# Binder edits against an IrrE N-terminal-like domain-containing protein

The target is an IrrE N-terminal-like domain-containing protein from Bacillales.

Target sequence: MKDFIVAEVQRLIKKFKTRDPFLIAEKLGVHVVPWDFTDEVQGMYKYERKNKFIFINNNLGKVRNFVMGHELGHSVLHPKHNASFLKKNTFFPESKYERQASQFAVELLLPDECLSEYEDTHLSIYEIAEIYGVPREVAYLKKFKH

Starting binder: MKLSKKEFIDILVDALLEILEEEGASEDKKNILKAIKKMIKKGFTEEETIKALEGVDNPEVAKKYAKQIYKEIDKYLK

In silico complex, binder last:
Amino acid sequence: MKDFIVAEVQRLIKKFKTRDPFLIAEKLGVHVVPWDFTDEVQGMYKYERKNKFIFINNNLGKVRNFVMGHELGHSVLHPKHNASFLKKNTFFPESKYERQASQFAVELLLPDECLSEYEDTHLSIYEIAEIYGVPREVAYLKKFKH
Amino acid sequence: MKLSKKEFIDILVDALLEILEEEGASEDKKNILKAIKKMIKKGFTEEETIKALEGVDNPEVAKKYAKQIYKEIDKYLK
């Protein structure tokens, strides 16, 4: 059947009628704290005293929604596990928890219909992913319907 | 579960200190955050906190951090 991450993302989109990770975090009662970090730290998820916090760098530019979706993924999929920092390096995830959080963000931001939406442009999936703010290095995590 | 104001400030400032440490931030930035936390717990207003920190080595950072932290507190208490 469906991947459990795909199923969870679709449930949230249907419930809240949005793909916007900031709006979803708000509706779930997650405390979002924007701050002016250096480009070394992009975001962090913390769970403290039964409260969820996402710290997010104000200076992210076009990957802002992806980073927010990644941290939101931790809040939904790994709610009691304090995540390490999401740092500037390759976007390729090196652990199971990081891969799951990145897949959550990719599935949230990149709709199944993106290929048909741009089919007359001849853009690759990687170029299309970047249009939706998804770094090309993690586009491979998207699972399309068959 | 609702956090008390003191609990929220502890979590907020301690997390920001962790991030500043990860970034290799200067000691003056970290000390400013610690001072702001103490002043909030003693009931200082935003303006009282900014005024109290006018004499630190980097008063513009102190003003910026105070404004951001009090904004987050107001958002939480709302």

All structures and outcomes here come from computed predictions of the interface, not from measurements.

## Leu3 to Tyr, Ile11 to Tyr

Leu3, in the binder's opening loop, touches target Arg49 and Asn51, and Ile11, in helix 1, meets target Glu48, Arg49 and Phe53. The mutant is far inferior to the start by the score. Tyr3 hydrogen-bonds to target Glu48, but positions 7 and 11 lose target Arg49, suggesting that the rings crowd this patch.

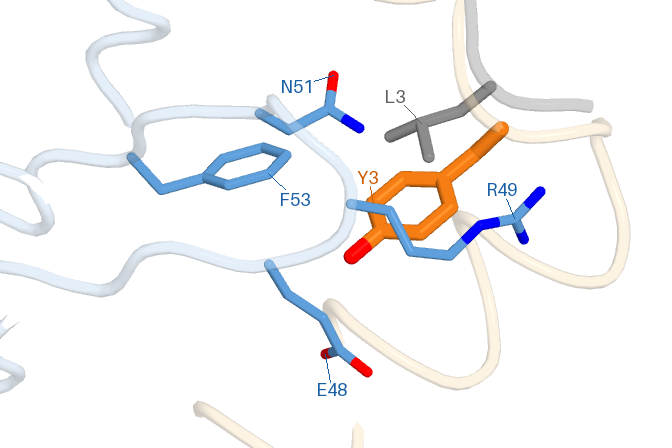
Leu3 to Tyr beside target Glu48, Arg49, Asn51 and Phe53, with the old side chain gray, the new orange and the target blue. In every panel, a dashed line is a polar contact in that particular model; some don't hold up in repeat predictions, and the text doesn't count them.

## Ala15 to Gly, Tyr65 to Lys

Ala15 (helix 1) rests on target Lys46 and Phe55, and Tyr65 (helix 4) on target Trp35. The prediction is essentially unchanged. Gly15 only grazes the target, while Lys65 keeps the tryptophan contact, perhaps through its aliphatic stem.

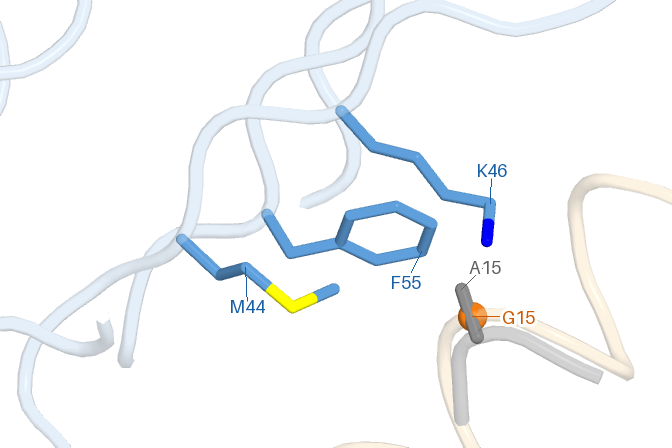
Ala15 to Gly with target Met44, Lys46 and Phe55.

## Ala15 to Asp, Leu16 to Ala, Glu23 to Asp

In helix 1, Ala15 meets target Lys46 and Phe55, and Leu16 target Trp35, Phe37 and Phe55. Glu23 touches target Phe37 and Val41 and hydrogen-bonds to target Thr38. The mutant comes out far behind. Asp15 pairs with target Lys46 but sits near the like-charged Glu48. Ala16 loses both phenylalanines and Asp23 the valine, so thinner packing may contribute.

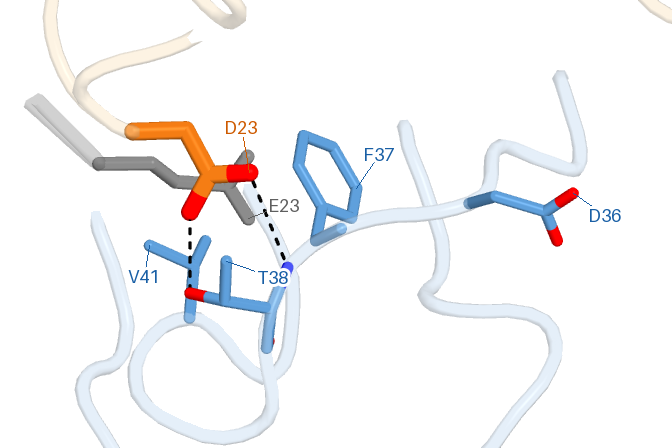
Glu23 to Asp with target Asp36, Phe37, Thr38 and Val41.

## Leu16 to Ser, Glu72 to Gln, Lys75 to Asn

Leu16 lies against the target's aromatic residues. In helix 4, Glu72 touches target Val33 and Lys75 hydrogen-bonds to the backbone of target Val32. These edits are expected to hurt greatly. No reliable binding arrangement emerges, possibly because serine suits the aromatic patch poorly.

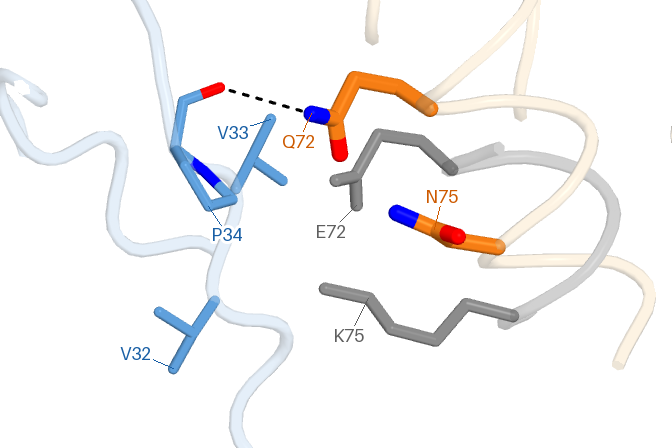
Glu72 to Gln and Lys75 to Asn near target Val32, Val33 and Pro34.

## Glu7 to Lys, Lys75 to Trp

Glu7 (helix 1) forms a salt bridge with target Arg49, and Lys75 bonds to the target's Val32 backbone. By the score, the mutant is far inferior. Its placement is uncertain, though repulsion between Lys7 and the arginine is a plausible cause.

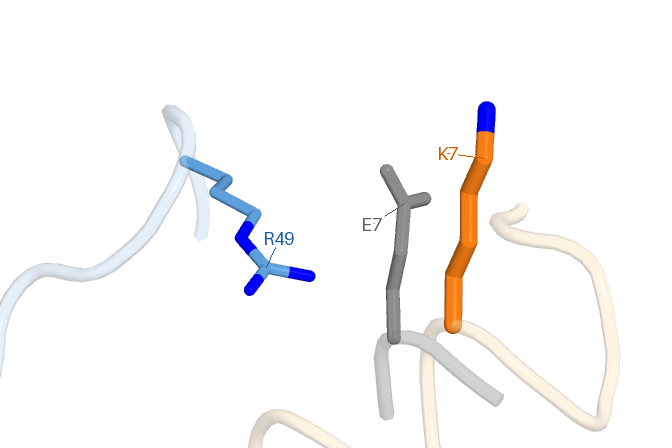
Glu7 to Lys beside target Arg49.

## Ile19 to Gln, Lys75 to Arg

Ile19 (helix 1) nestles among target Phe37, Val41, Met44, Phe55 and Phe85, while Lys75 bonds to target Val32. The pair falls far behind in the prediction. Gln19 loses target Phe55 and Phe85, and Arg75 merely brushes the surface. An amide probably fits this hydrophobic hollow badly.

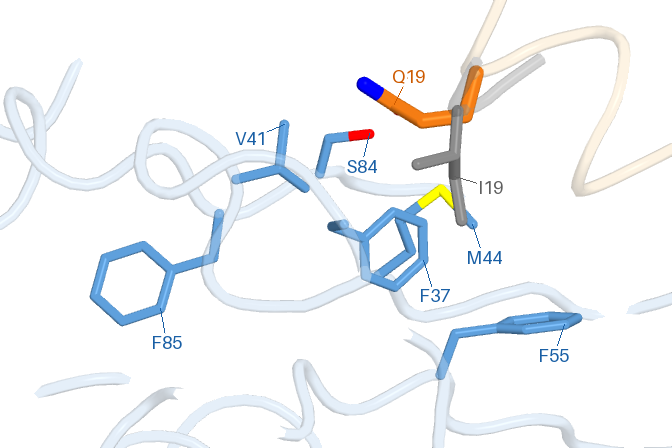
Ile19 to Gln with target Phe37, Val41, Met44, Phe55, Ser84 and Phe85.

## Leu3 to Val, Leu12 to Gln, Lys64 to Arg

Leu3 touches target Arg49 and Asn51, Leu12 (helix 1) touches target Val33, and Lys64 (helix 4) pairs with target Asp36. The combination is expected to hurt badly. Without a dependable model of the complex, contacts cannot explain why.

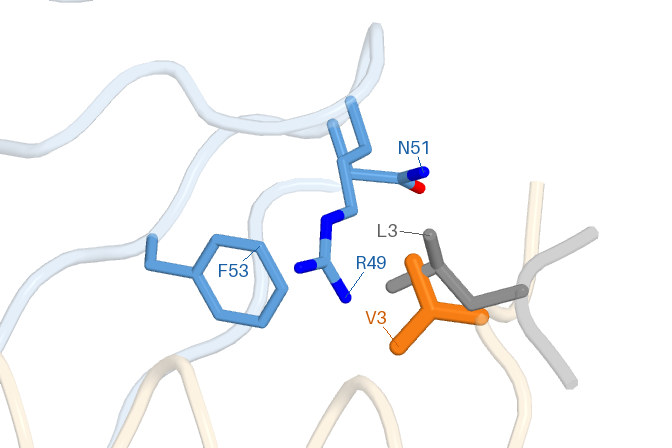
Leu3 to Val near target Arg49, Asn51 and Phe53.

## Met1 to Gln, Glu72 to Asn

Met1, in the opening loop, touches target Lys50 and makes a backbone hydrogen bond to target Asn51. Glu72 lies on target Val33. This mutant is superior by the score and becomes the working design. Gln1 preserves the old contacts, while Asn72 and binder Gln68 gain hydrogen bonds to the target backbone at Pro34 and Asp36, respectively. These may anchor helix 4 better.

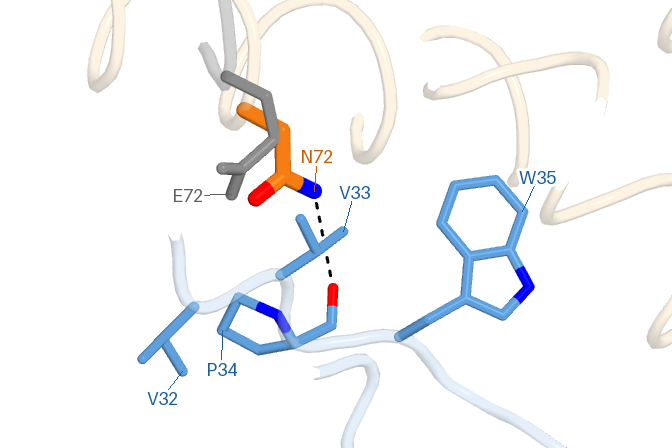
Glu72 to Asn with target Val32, Val33, Pro34 and Trp35.

## Ile11 to Thr, Lys75 to His

Ile11 covers target Glu48, Arg49 and Phe53, and Lys75 bonds to target Val32. The mutant comes out behind the working design. Thr11 trades packing on the arginine for a hydrogen bond, and His75 makes no lasting contact. Less hydrophobic bulk at position 11 may be the cost.

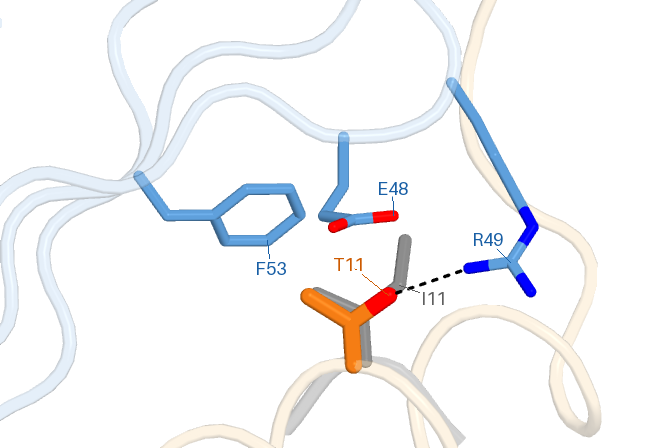
Ile11 to Thr with target Glu48, Arg49 and Phe53.

## Leu16 to Ile, Leu33 to Met

Leu16 now touches target Trp35 and Phe37, and binder Leu33 (helix 2) also meets that tryptophan. The edits are expected to help, and both enter the working design. Each new residue stays on target Trp35, although Ile16 loses Phe37. The contacts offer no clear explanation for the gain.

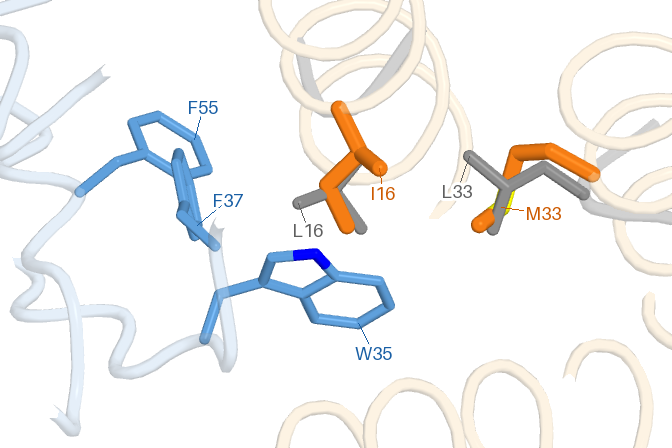
Leu16 to Ile and Leu33 to Met with target Trp35, Phe37 and Phe55.

## Leu3 to Gly, Phe8 to Tyr

Leu3 here rests on target Asn51 and Phe53, the latter shared with Phe8 (helix 1). The prediction puts the mutant far behind. Tyr8 additionally reaches target His31, but Gly3 disengages and Gln1 loses its backbone bond, suggesting a loosened loop.

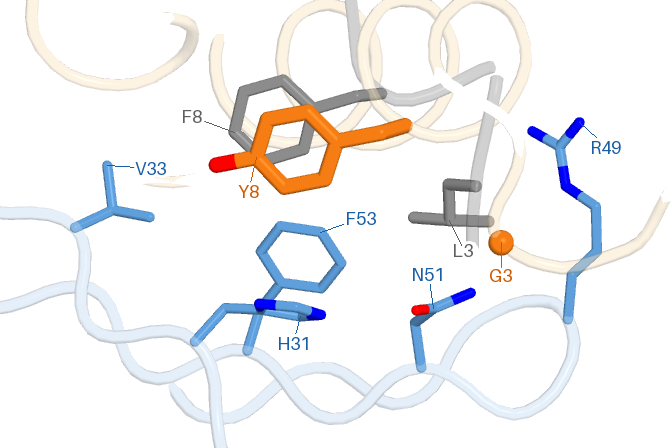
Leu3 to Gly and Phe8 to Tyr with target His31, Val33, Arg49, Asn51 and Phe53.

## Glu7 to Ala, Glu18 to Lys, Met33 to Ser

Glu7 and Glu18 (helix 1) form salt bridges with target Arg49 and Lys46, respectively, and Met33 touches target Trp35. The result is much inferior by the score. Ala7 scarcely reaches the arginine, and Lys18 and Ser33 lose steady contact. Lost charge pairing and packing probably both matter.

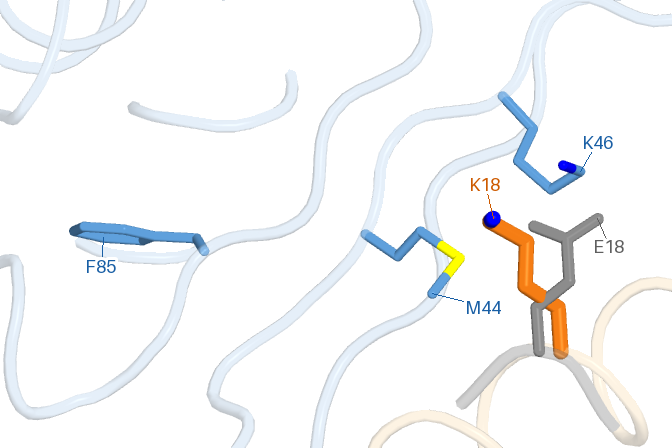
Glu18 to Lys near target Met44, Lys46 and Phe85.

## Glu22 to Asp, Asn72 to Leu, Lys75 to Asn

Glu22 (helix 1) touches target Val41 and Phe85 and pairs with target Lys87. Asn72 and Lys75 bond to the target backbone. A large setback is predicted. Asp22 instead hydrogen-bonds to target Ser84, and Leu72 settles on target Val33 and Trp35. The bonds from binder positions 68, 72 and 75 disappear, probably loosening helix 4.

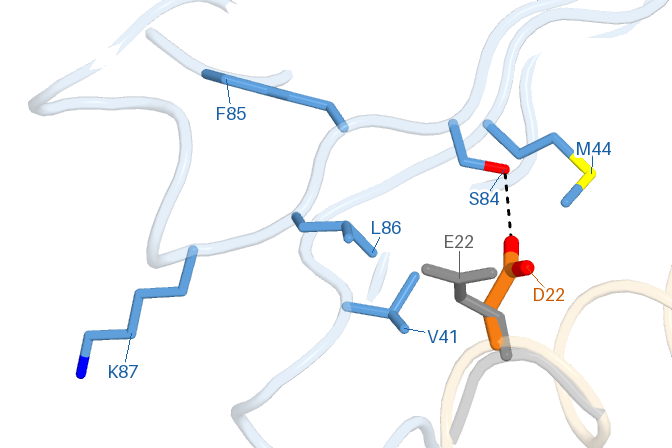
Glu22 to Asp with target Val41, Met44, Ser84, Phe85, Leu86 and Lys87.

## Phe8 to Tyr, Glu22 to Gln, Asn72 to Gln

Phe8 touches target Phe53, Glu22 pairs with target Lys87, and Asn72 bonds to target Pro34. The mutant is inferior by the score. Tyr8 keeps its contact, Gln22 switches to target Ser84, and Gln72 rests on target Val33 without the backbone bond. Glutamine may be too long for that bond.

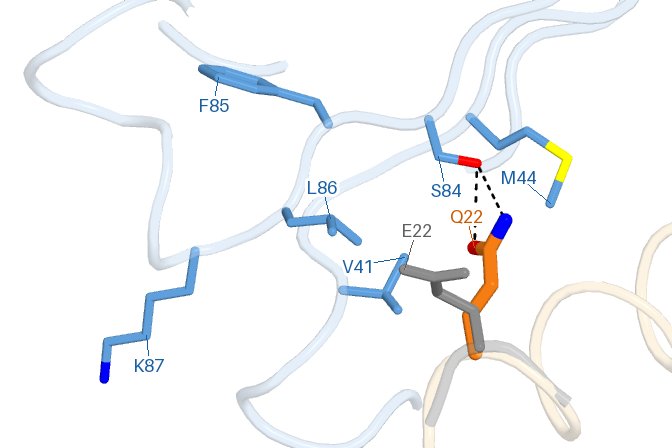
Glu22 to Gln with target Val41, Met44, Ser84, Phe85, Leu86 and Lys87.

## Ile19 to Val, Tyr65 to Val

Ile19 occupies the hydrophobic hollow, and Tyr65 leans on target Trp35. These edits are expected to hurt considerably. Val65 retains its contact, but Val19 misses target Phe55 and Phe85. The smaller side chains may fill the interface less well.

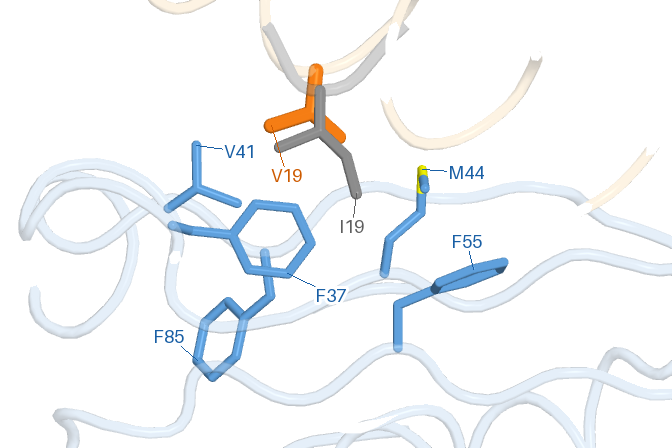
Ile19 to Val with target Phe37, Val41, Met44, Phe55 and Phe85.

## Met39 to Tyr, Lys42 to Ala, Ile69 to Ala

Binder Met39 and Lys42 (helix 2) make no steady target contact, while Ile69 (helix 4) touches target Trp35. The mutant comes out ahead and becomes the working design. Tyr39 and Ala42 stay off the interface, and Ala69 still meets the tryptophan. Ile16 gains target Phe37 and Asn72 gains target Val33, while Ile19 loses target Phe55. Alanine may permit closer seating, although its effect is not isolated.

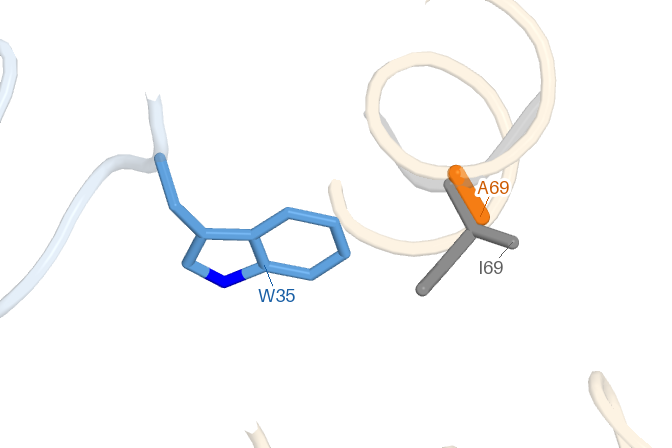
Ile69 to Ala beside target Trp35.

## Phe44 to Tyr, Val56 to Lys, Lys75 to Tyr

Binder Phe44 and Val56 lie in loops without steady target contact, and Lys75 bonds to target Val32. The mutant scores about level with the working design and is not kept. None of the new residues engages the target consistently, so the Lys75 bond seems dispensable.

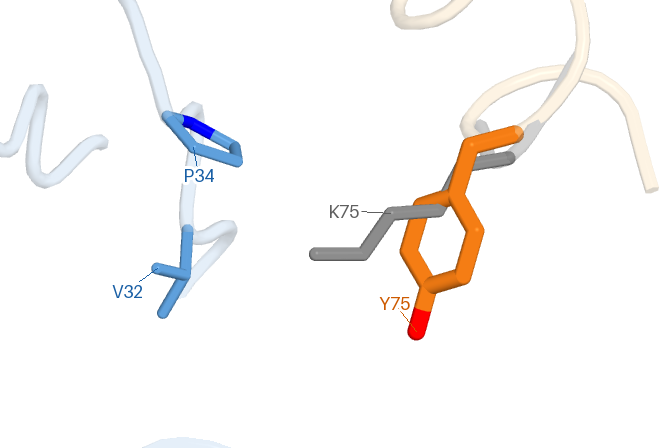
Lys75 to Tyr near target Val32 and Pro34.

## Glu7 to Tyr, Ala69 to Glu

Glu7 pairs with target Arg49, and Ala69 sits against target Trp35. In the prediction, the mutant trails by a wide margin. Both new residues only skim their partners, the binder shifts, and its opening loop loses contacts. The missing salt bridge or the larger, charged residue beside the tryptophan could be responsible.

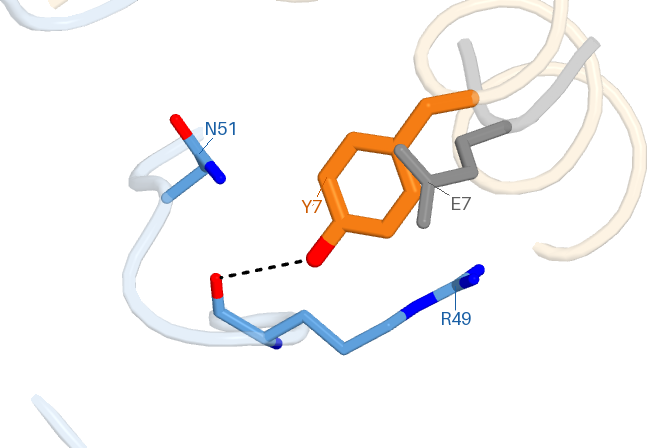
Glu7 to Tyr with target Arg49 and Asn51.

## Lys64 to Ser, Lys75 to Tyr

Lys64 forms a salt bridge with target Asp36, and Lys75 bonds to target Val32. The edits are expected to make little difference and are not kept. Ser64 hardly reaches the aspartate and Tyr75 has no stable partner, suggesting that both lysines contribute little.

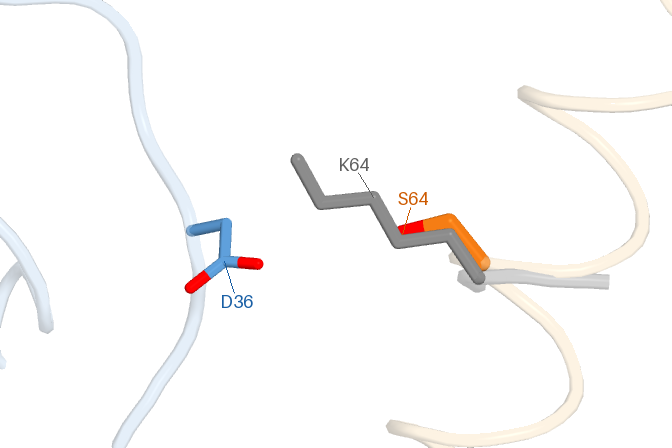
Lys64 to Ser beside target Asp36.

## The final design

The best design carries Met1 to Gln, Leu16 to Ile, Leu33 to Met, Met39 to Tyr, Lys42 to Ala, Ile69 to Ala and Glu72 to Asn. It is far superior to the start by the score, and its interface is predicted with confidence.

Final binder: QKLSKKEFIDILVDAILEILEEEGASEDKKNIMKAIKKYIKAGFTEEETIKALEGVDNPEVAKKYAKQAYKNIDKYLK

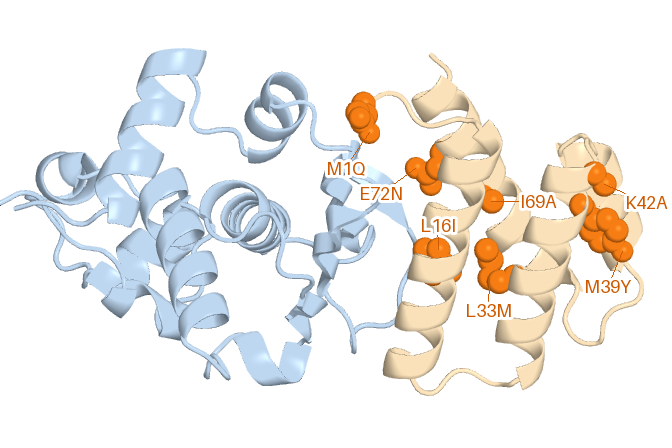
The final complex, with the target pale blue, the binder pale orange and side chains differing from the start as orange spheres.

## What the target wants

Because edits come in groups, preferences at single positions are inferences. Along helix 1 and the preceding loop, the predictions favor a hydrophobic face: Leu3, Phe8 and Ile11 around target Phe53, Ile16 on target Trp35 and Phe37, and Ile19 against target Phe37, Val41 and Met44. They also favor the flanking glutamates, with Glu7 facing target Arg49, Glu18 facing target Lys46 and Glu23 bonded to target Thr38.

Around target Trp35, the favored combination includes binder Met33 and a small Ala69, with Gln68 and Asn72 hydrogen-bonding to the nearby target backbone. Lys64 and Lys75 appear replaceable, and Gly15 with Lys65 is tolerated.

The predictions argue against polar or smaller residues at binder positions 11, 16 and 19, paired tyrosines at 3 and 11, and glutamate at 69. They also disfavor removing or reversing the negative charges at 7 and 18, or giving up the backbone hydrogen bond from Asn72.